Binder mutations against a PadR-family transcriptional regulator

Target, a PadR-family transcriptional regulator: MPTAKPDLLHGTLDLLILRALALGALHGWAVSKRIQEMSRDVLRVNQGSLYPALYRLEDRGWITGDDGTSPEGRRIKLYRLTAAGRRQLTQEVAAWRLFSGAVENVLGTT

Starting minibinder: EAQAAREFRQFQLDFKLQGAIDRQQLIDAGASDAEIRKFERRYRAYYEEAKRDHEQYVAFEARRQ

A model of the two together, with the target as the first chain:
């Protein structure tokens, strides 16, 4: 068993972050709000896990943060997908759909 | 306002815990002192980013009143 839990977070939180950024570049706090909005408030993002996940995704080259300026004149960071990040998102969505479809077959719902 | 402060305090606790876990994993993997210091600098930068983002979020919500 792996001692770190990035597979569970990678298969859940990381996927959701990549998906949220596919819709457009976002500030970090906005990423969590976008995920909540997209899930119609079913999913609650642990804010303490969000920024470490952004760090991992950026380190892997799947997202990038660009410096910008808020309307108030403060320095901000906008996150966006890289080309590699978009390819990773496609793979992760396909894997999730295969997994969830298999679970649905076992449950007999469709 | 008070809910926003509670949310940020909870973030601070969770972020510190996650940072301690990640730091220990680097140590266990044999990371050098220089690699650990680089991790700590990047992690602090992400904390400061989160703090700025939260301050802007709170200010935005106050203006919508």
């Amino acid at each position: 068993m792996p001692t770190a839990k990035p597979d569970l977070l990678h298969g859940t939180l990381d996927l959701l972050i990549l998906r949220a950024l596919a819709l457009g570049a976002l500030h970090g706090w906005a990423v969590s709000k976008r995920i909540q909005e997209m899930s119609r408030d079913v999913l609650r993002v642990n804010q303490g896990s969000l920024y470490p996940a952004l760090y991992r995704l950026e380190d892997r080259g799947w997202i990038t943060g660009d410096d910008g300026t808020s309307p108030e004149g403060r320095r901000i960071k906008l996150y966006r997908l890289t080309a590699a990040g978009r390819r990773q998102l496609t793979q992760e969505v396909a894997a999730w759909r295969l997994f969830s479809g298999a679970v649905e077959n076992v449950l007999g719902t469709t | 306002e008070a809910q926003a402060a509670r949310e940020f305090r909870q973030f601070q606790l969770d972020f510190k815990l996650q940072g301690a876990i990640d730091r220990q994993q680097l140590i266990d993997a044999g990371a050098s002192d220089a690699e650990i210091r680089k991790f700590e600098r990047r992690y602090r930068a992400y904390y400061e980013e989160a703090k700025r983002d939260h301050e802007q979020y709170v200010a935005f919500e106050a203006r919508r009143q």

All structures and binding outcomes here were predicted by computation, and none was measured.

Step 1. Per the model, binding after A50I moved downward relative to the starting sequence. The mutation enlarged a side chain in the binder's second helix, but neither version docked convincingly, so no contact explained the drop. The start remained the parent sequence.

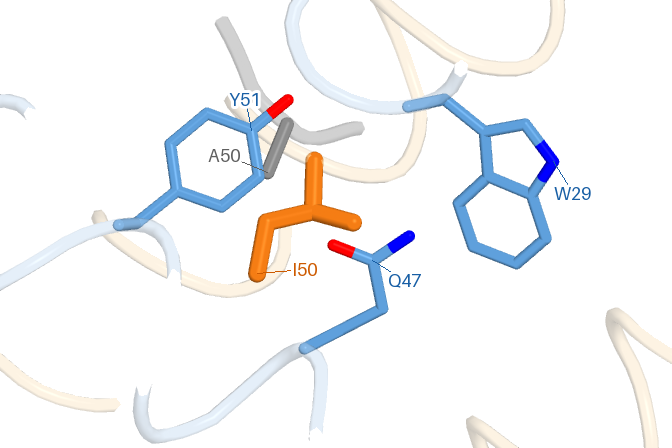
Binder mutation A50I, with the old side chain in gray, the new one in orange and target W29, Q47 and Y51 in blue. Only one of the repeated predictions is pictured each time, with dashes for its possible hydrogen bonds; the text follows the consensus of the predictions, so the two can differ.

Step 2. The change was E49R, and the binder's predicted hold was neither tighter nor looser. In the second helix, R49 formed a salt bridge with target E58 and a hydrogen bond to target Y79, but lay near the target's positive K77. Attraction and repulsion may have cancelled, and E49 stayed.

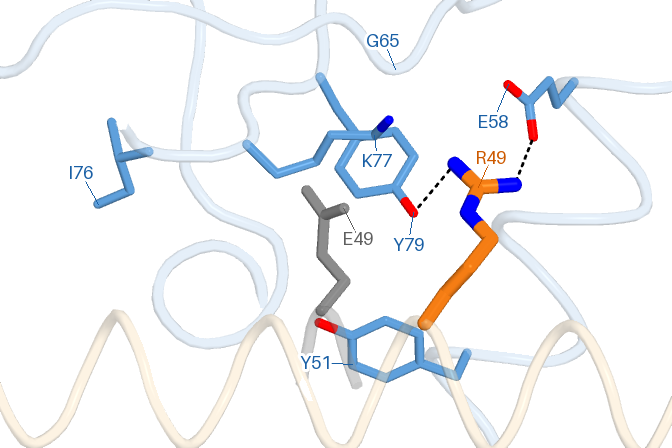
E49R among target Y51, E58, G65, I76, K77 and Y79.

Step 3. With D22Y, the binder was predicted to bind far more readily. Where the parent sequence had no reliable placement, this variant docked with Y22, in the first helix, against target S49. An aromatic ring probably suited this surface because it offers broad contact without the cost of burying a charge. The variant became the parent sequence.

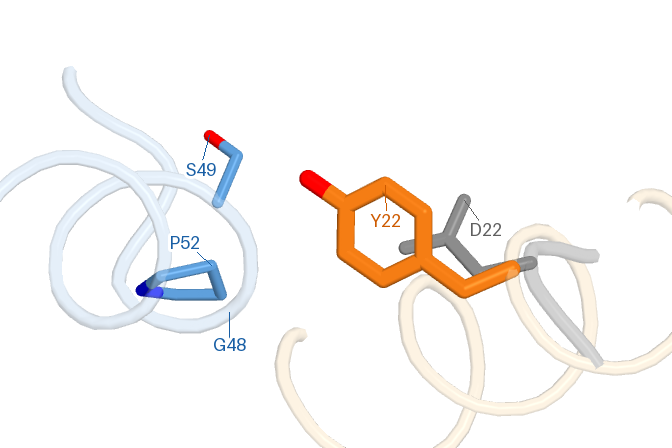
D22Y near target G48, S49 and P52, with the old binder laid onto the new pose.

Step 4. Modelled binding after F15T moved sharply downward. In the first helix, F15 had covered target Q47, G48 and Y51, whereas T15 only grazed G48. The salt bridge from binder D14 to target R44 also disappeared. Threonine was apparently too small to replace the ring, and F15 was retained.

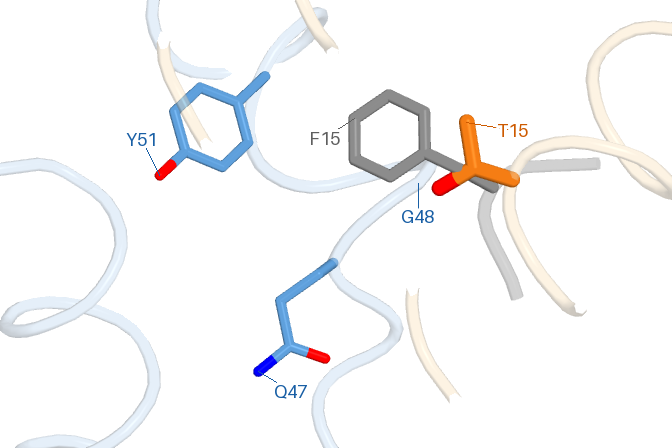
F15T beside target Q47, G48 and Y51.

Step 5. The mutation Y57F left the predicted hold much looser and was discarded. Y57, in the second helix, had rested on target W29 and K33, while F57 kept only W29. The binder shifted, losing the salt bridges from its E7 to target K33 and its D14 to target R44. The missing hydroxyl may have helped seat the ring beside the lysine.

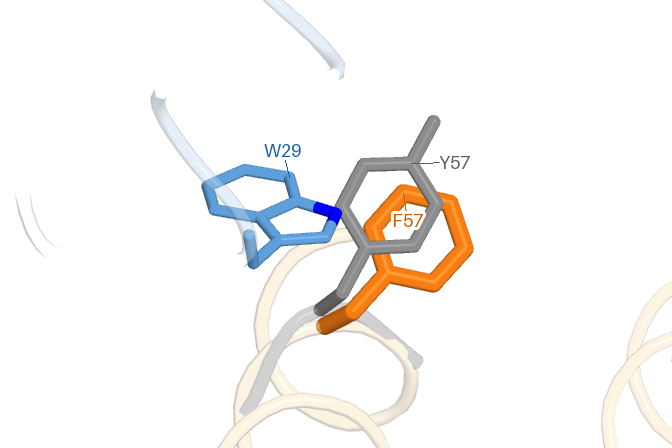
Y57F beside target W29, with the old binder laid onto the new pose.

Step 6. Carrying E49Q, the binder was expected to bind far less readily. In the parent sequence, E49 lay against target Y51, Y55 and K77 and hydrogen-bonded to target Y55 and Y79. Q49 touched only K77, and the binder moved. Since the two side chains are similar in size, the carboxylate's strength as a hydrogen-bond acceptor probably mattered. E49 was kept.

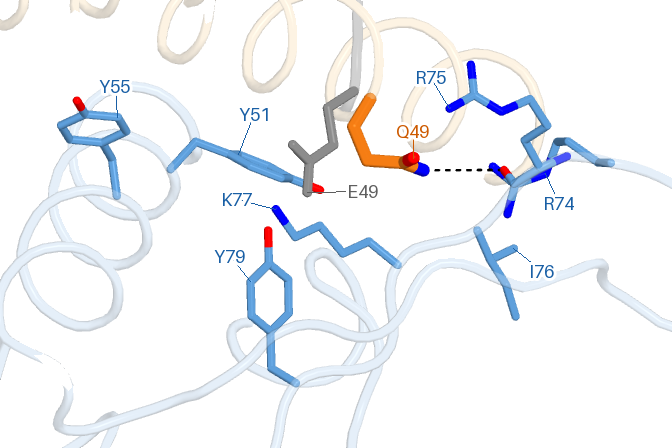
E49Q among target Y51, Y55, R74, R75, I76, K77 and Y79.

Step 7. Per the model, binding after Y43H fell steeply. Y43, in the second helix, had lain over target G48 and P52 and hydrogen-bonded to the G48 backbone. With histidine, which may have been too short to reach that backbone, the binder could not be placed reliably. The parent sequence stood.

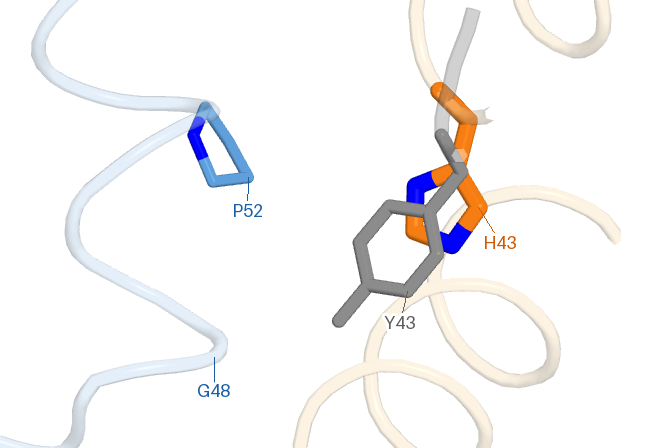
Y43H beside target G48 and P52.

Step 8. The change was F11R, and the computed hold became much looser. F11, in the first helix, had contacted target W29 and Q47. R11 kept W29 and hydrogen-bonded to target Q36, but gave up Q47. The new polar bond seemingly could not replace nonpolar packing, and the mutation was dropped.

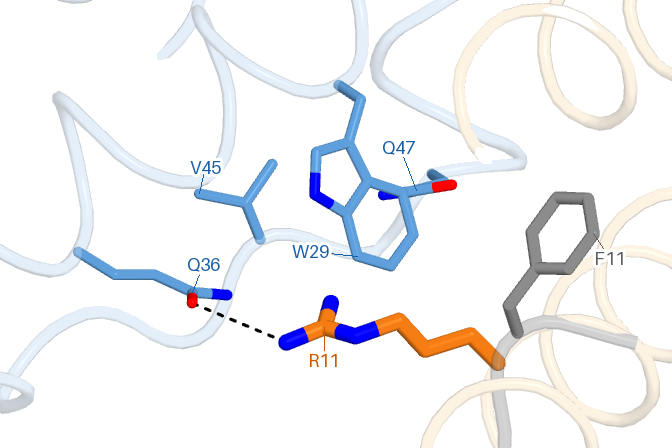
F11R among target W29, Q36, V45 and Q47.

Step 9. With F15P, the binder was predicted to bind far less readily. No dependable docking remained. Proline removed the ring that had covered target Q47, G48 and Y51 and, lacking a backbone amide hydrogen, may also have disturbed the binder's first helix. F15 again stayed.

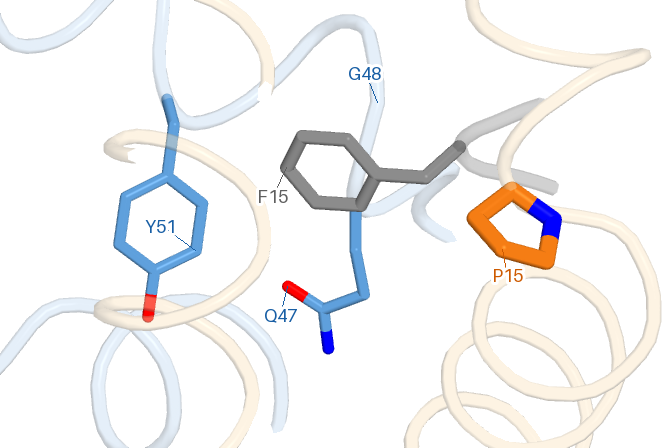
F15P near target Q47, G48 and Y51, with the variant laid onto the earlier design's pose.

Step 10. Computed binding after E49F moved downward, so the parent sequence was unchanged. F49 pressed against target Y51, K77 and Y79, but could not make glutamate's hydrogen bonds, and the binder shifted. Aromatic packing perhaps compensated in part, which would fit a milder loss than with glutamine.

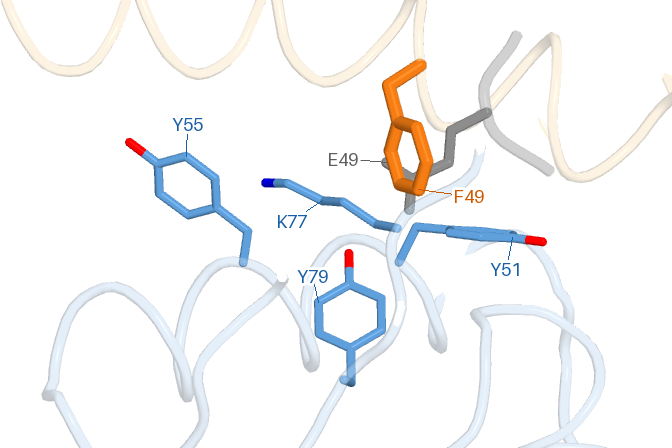
E49F among target Y51, Y55, K77 and Y79.

Step 11. A50I, now made in the parent sequence carrying Y22, loosened the predicted hold greatly. Both alanine and isoleucine touched target Y51, but the binder was displaced and lost its salt bridges to target K33 and R44. There was probably little room for a branched side chain, and A50 was retained.

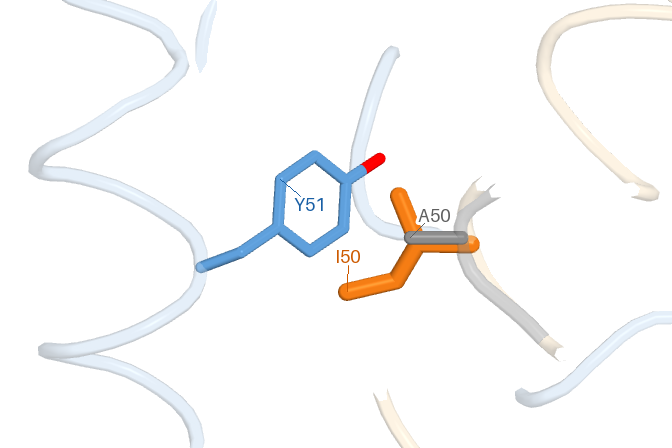
A50I beside target Y51, with the old binder laid onto the new pose.

Step 12. Bearing E7R, the binder was expected to bind much less readily. E7, in the first helix, had paired with target K33, whereas R7 found no lasting partner and the binder changed position. Reversing the charge likely removed an electrostatic anchor. The mutation was not kept.

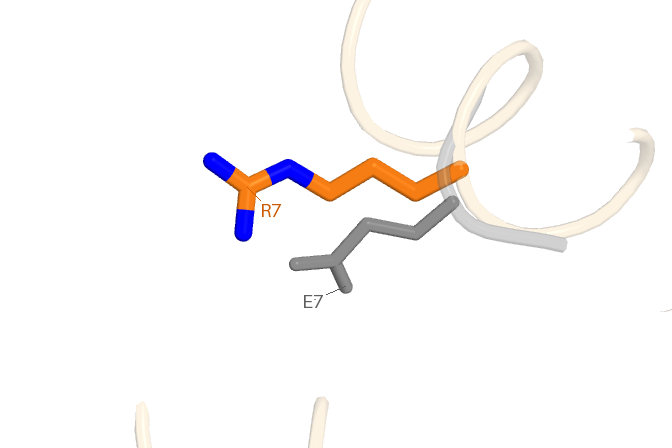
E7R, with the old binder laid onto the new pose and no target residue near enough to draw.

Step 13. Per the model, binding after Y43T dropped far below that of the parent sequence, which was kept. As with histidine, the binder lacked a credible placement. Both results suggested that tyrosine's length was needed to cover target P52 while bonding to the backbone of target G48.

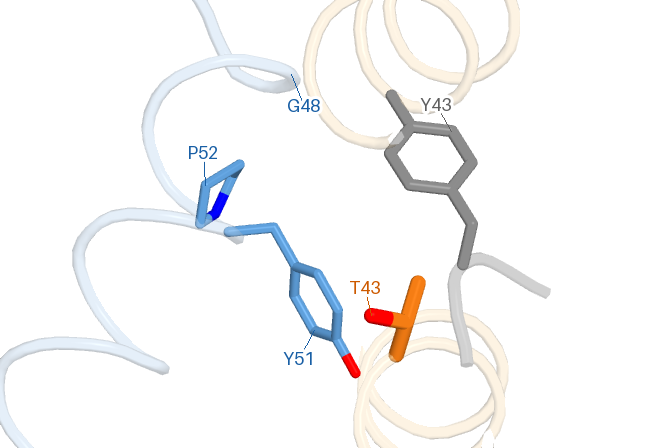
Y43T near target G48, Y51 and P52.

Step 14. The change was D53K, and the modelled hold was far looser. D53, in the second helix, had nestled among target H27, W29 and Y51, hydrogen-bonding to Y51 and the target's G28 backbone. The lysine variant did not dock convincingly, plausibly because a long, positive donor could not replace a short acceptor. D53 stayed.

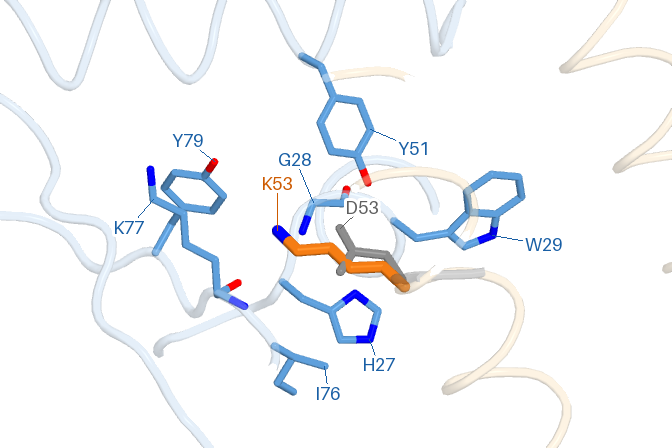
D53K among target H27, G28, W29, Y51, I76, K77 and Y79, with the variant laid onto the earlier design's pose.

Step 15. With F60E, the binder was predicted to bind more readily. F60, late in the second helix, had made no consistent target contact, while E60 hydrogen-bonded to target H27. Binder E55 and Q56 also engaged target R74. A polar side chain seemed more useful here than an idle ring, and F60E joined the parent sequence.

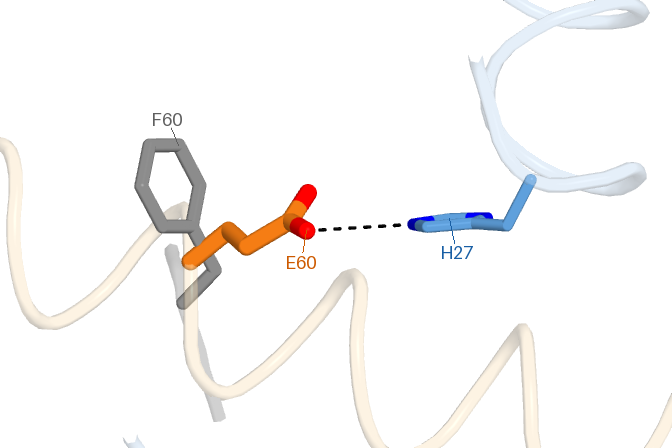
F60E beside target H27.

Step 16. Modelled binding after F11L moved upward, and the mutation was kept. L11 preserved the packing against target W29 and Q47. Binder E7 gained contact with W29, and binder D14 met Q47 and hydrogen-bonded to its backbone, although binder Q18 lost its bond to target N46. Leucine, smaller than phenylalanine and nonpolar unlike arginine, may have let its neighbours settle closer.

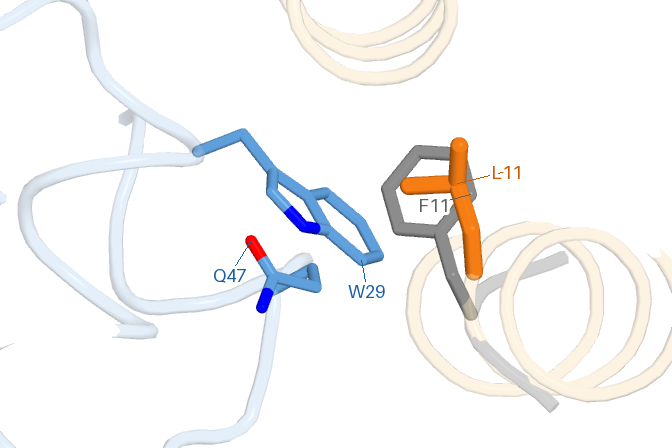
F11L beside target W29 and Q47.

The best design overall combined D22Y, F60E and F11L, and was predicted to bind far better than the start, through a confidently modelled interface.

Final sequence: EAQAAREFRQLQLDFKLQGAIYRQQLIDAGASDAEIRKFERRYRAYYEEAKRDHEQYVAEEARRQ

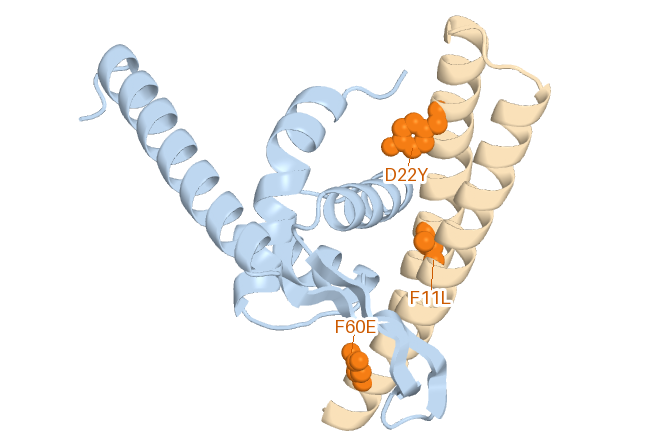
The whole final complex, with the target in pale blue, the binder in pale orange and the side chains changed by F11L, D22Y and F60E as orange spheres.

The predictions favored aromatic binder side chains along the target helix spanning Q47 to Y55. These were F15 over target Q47, G48 and Y51, Y43 reaching the target's G48 backbone, and Y22, which brought the largest gain and finally rested on target P52. Beside target W29, they favored leucine at binder position 11 and tyrosine at 57, while position 50 did better as a small alanine against target Y51.

Around this packing, the predictions favored acidic binder residues: E7 for target K33, E49 for target Y55 and Y79, D53 for target G28 and Y51, and E60 for target H27. Binder D14, paired with target R44, and binder Y46, lying on target Y51, P52 and Y55, also belonged to the interface but were never varied. In the docked binder, the predictions argued against positive charge at 7, 11 or 53, loss of the carboxylate at 49, added bulk at 50, smaller residues at 15 or 43, and removal of the hydroxyl at 57.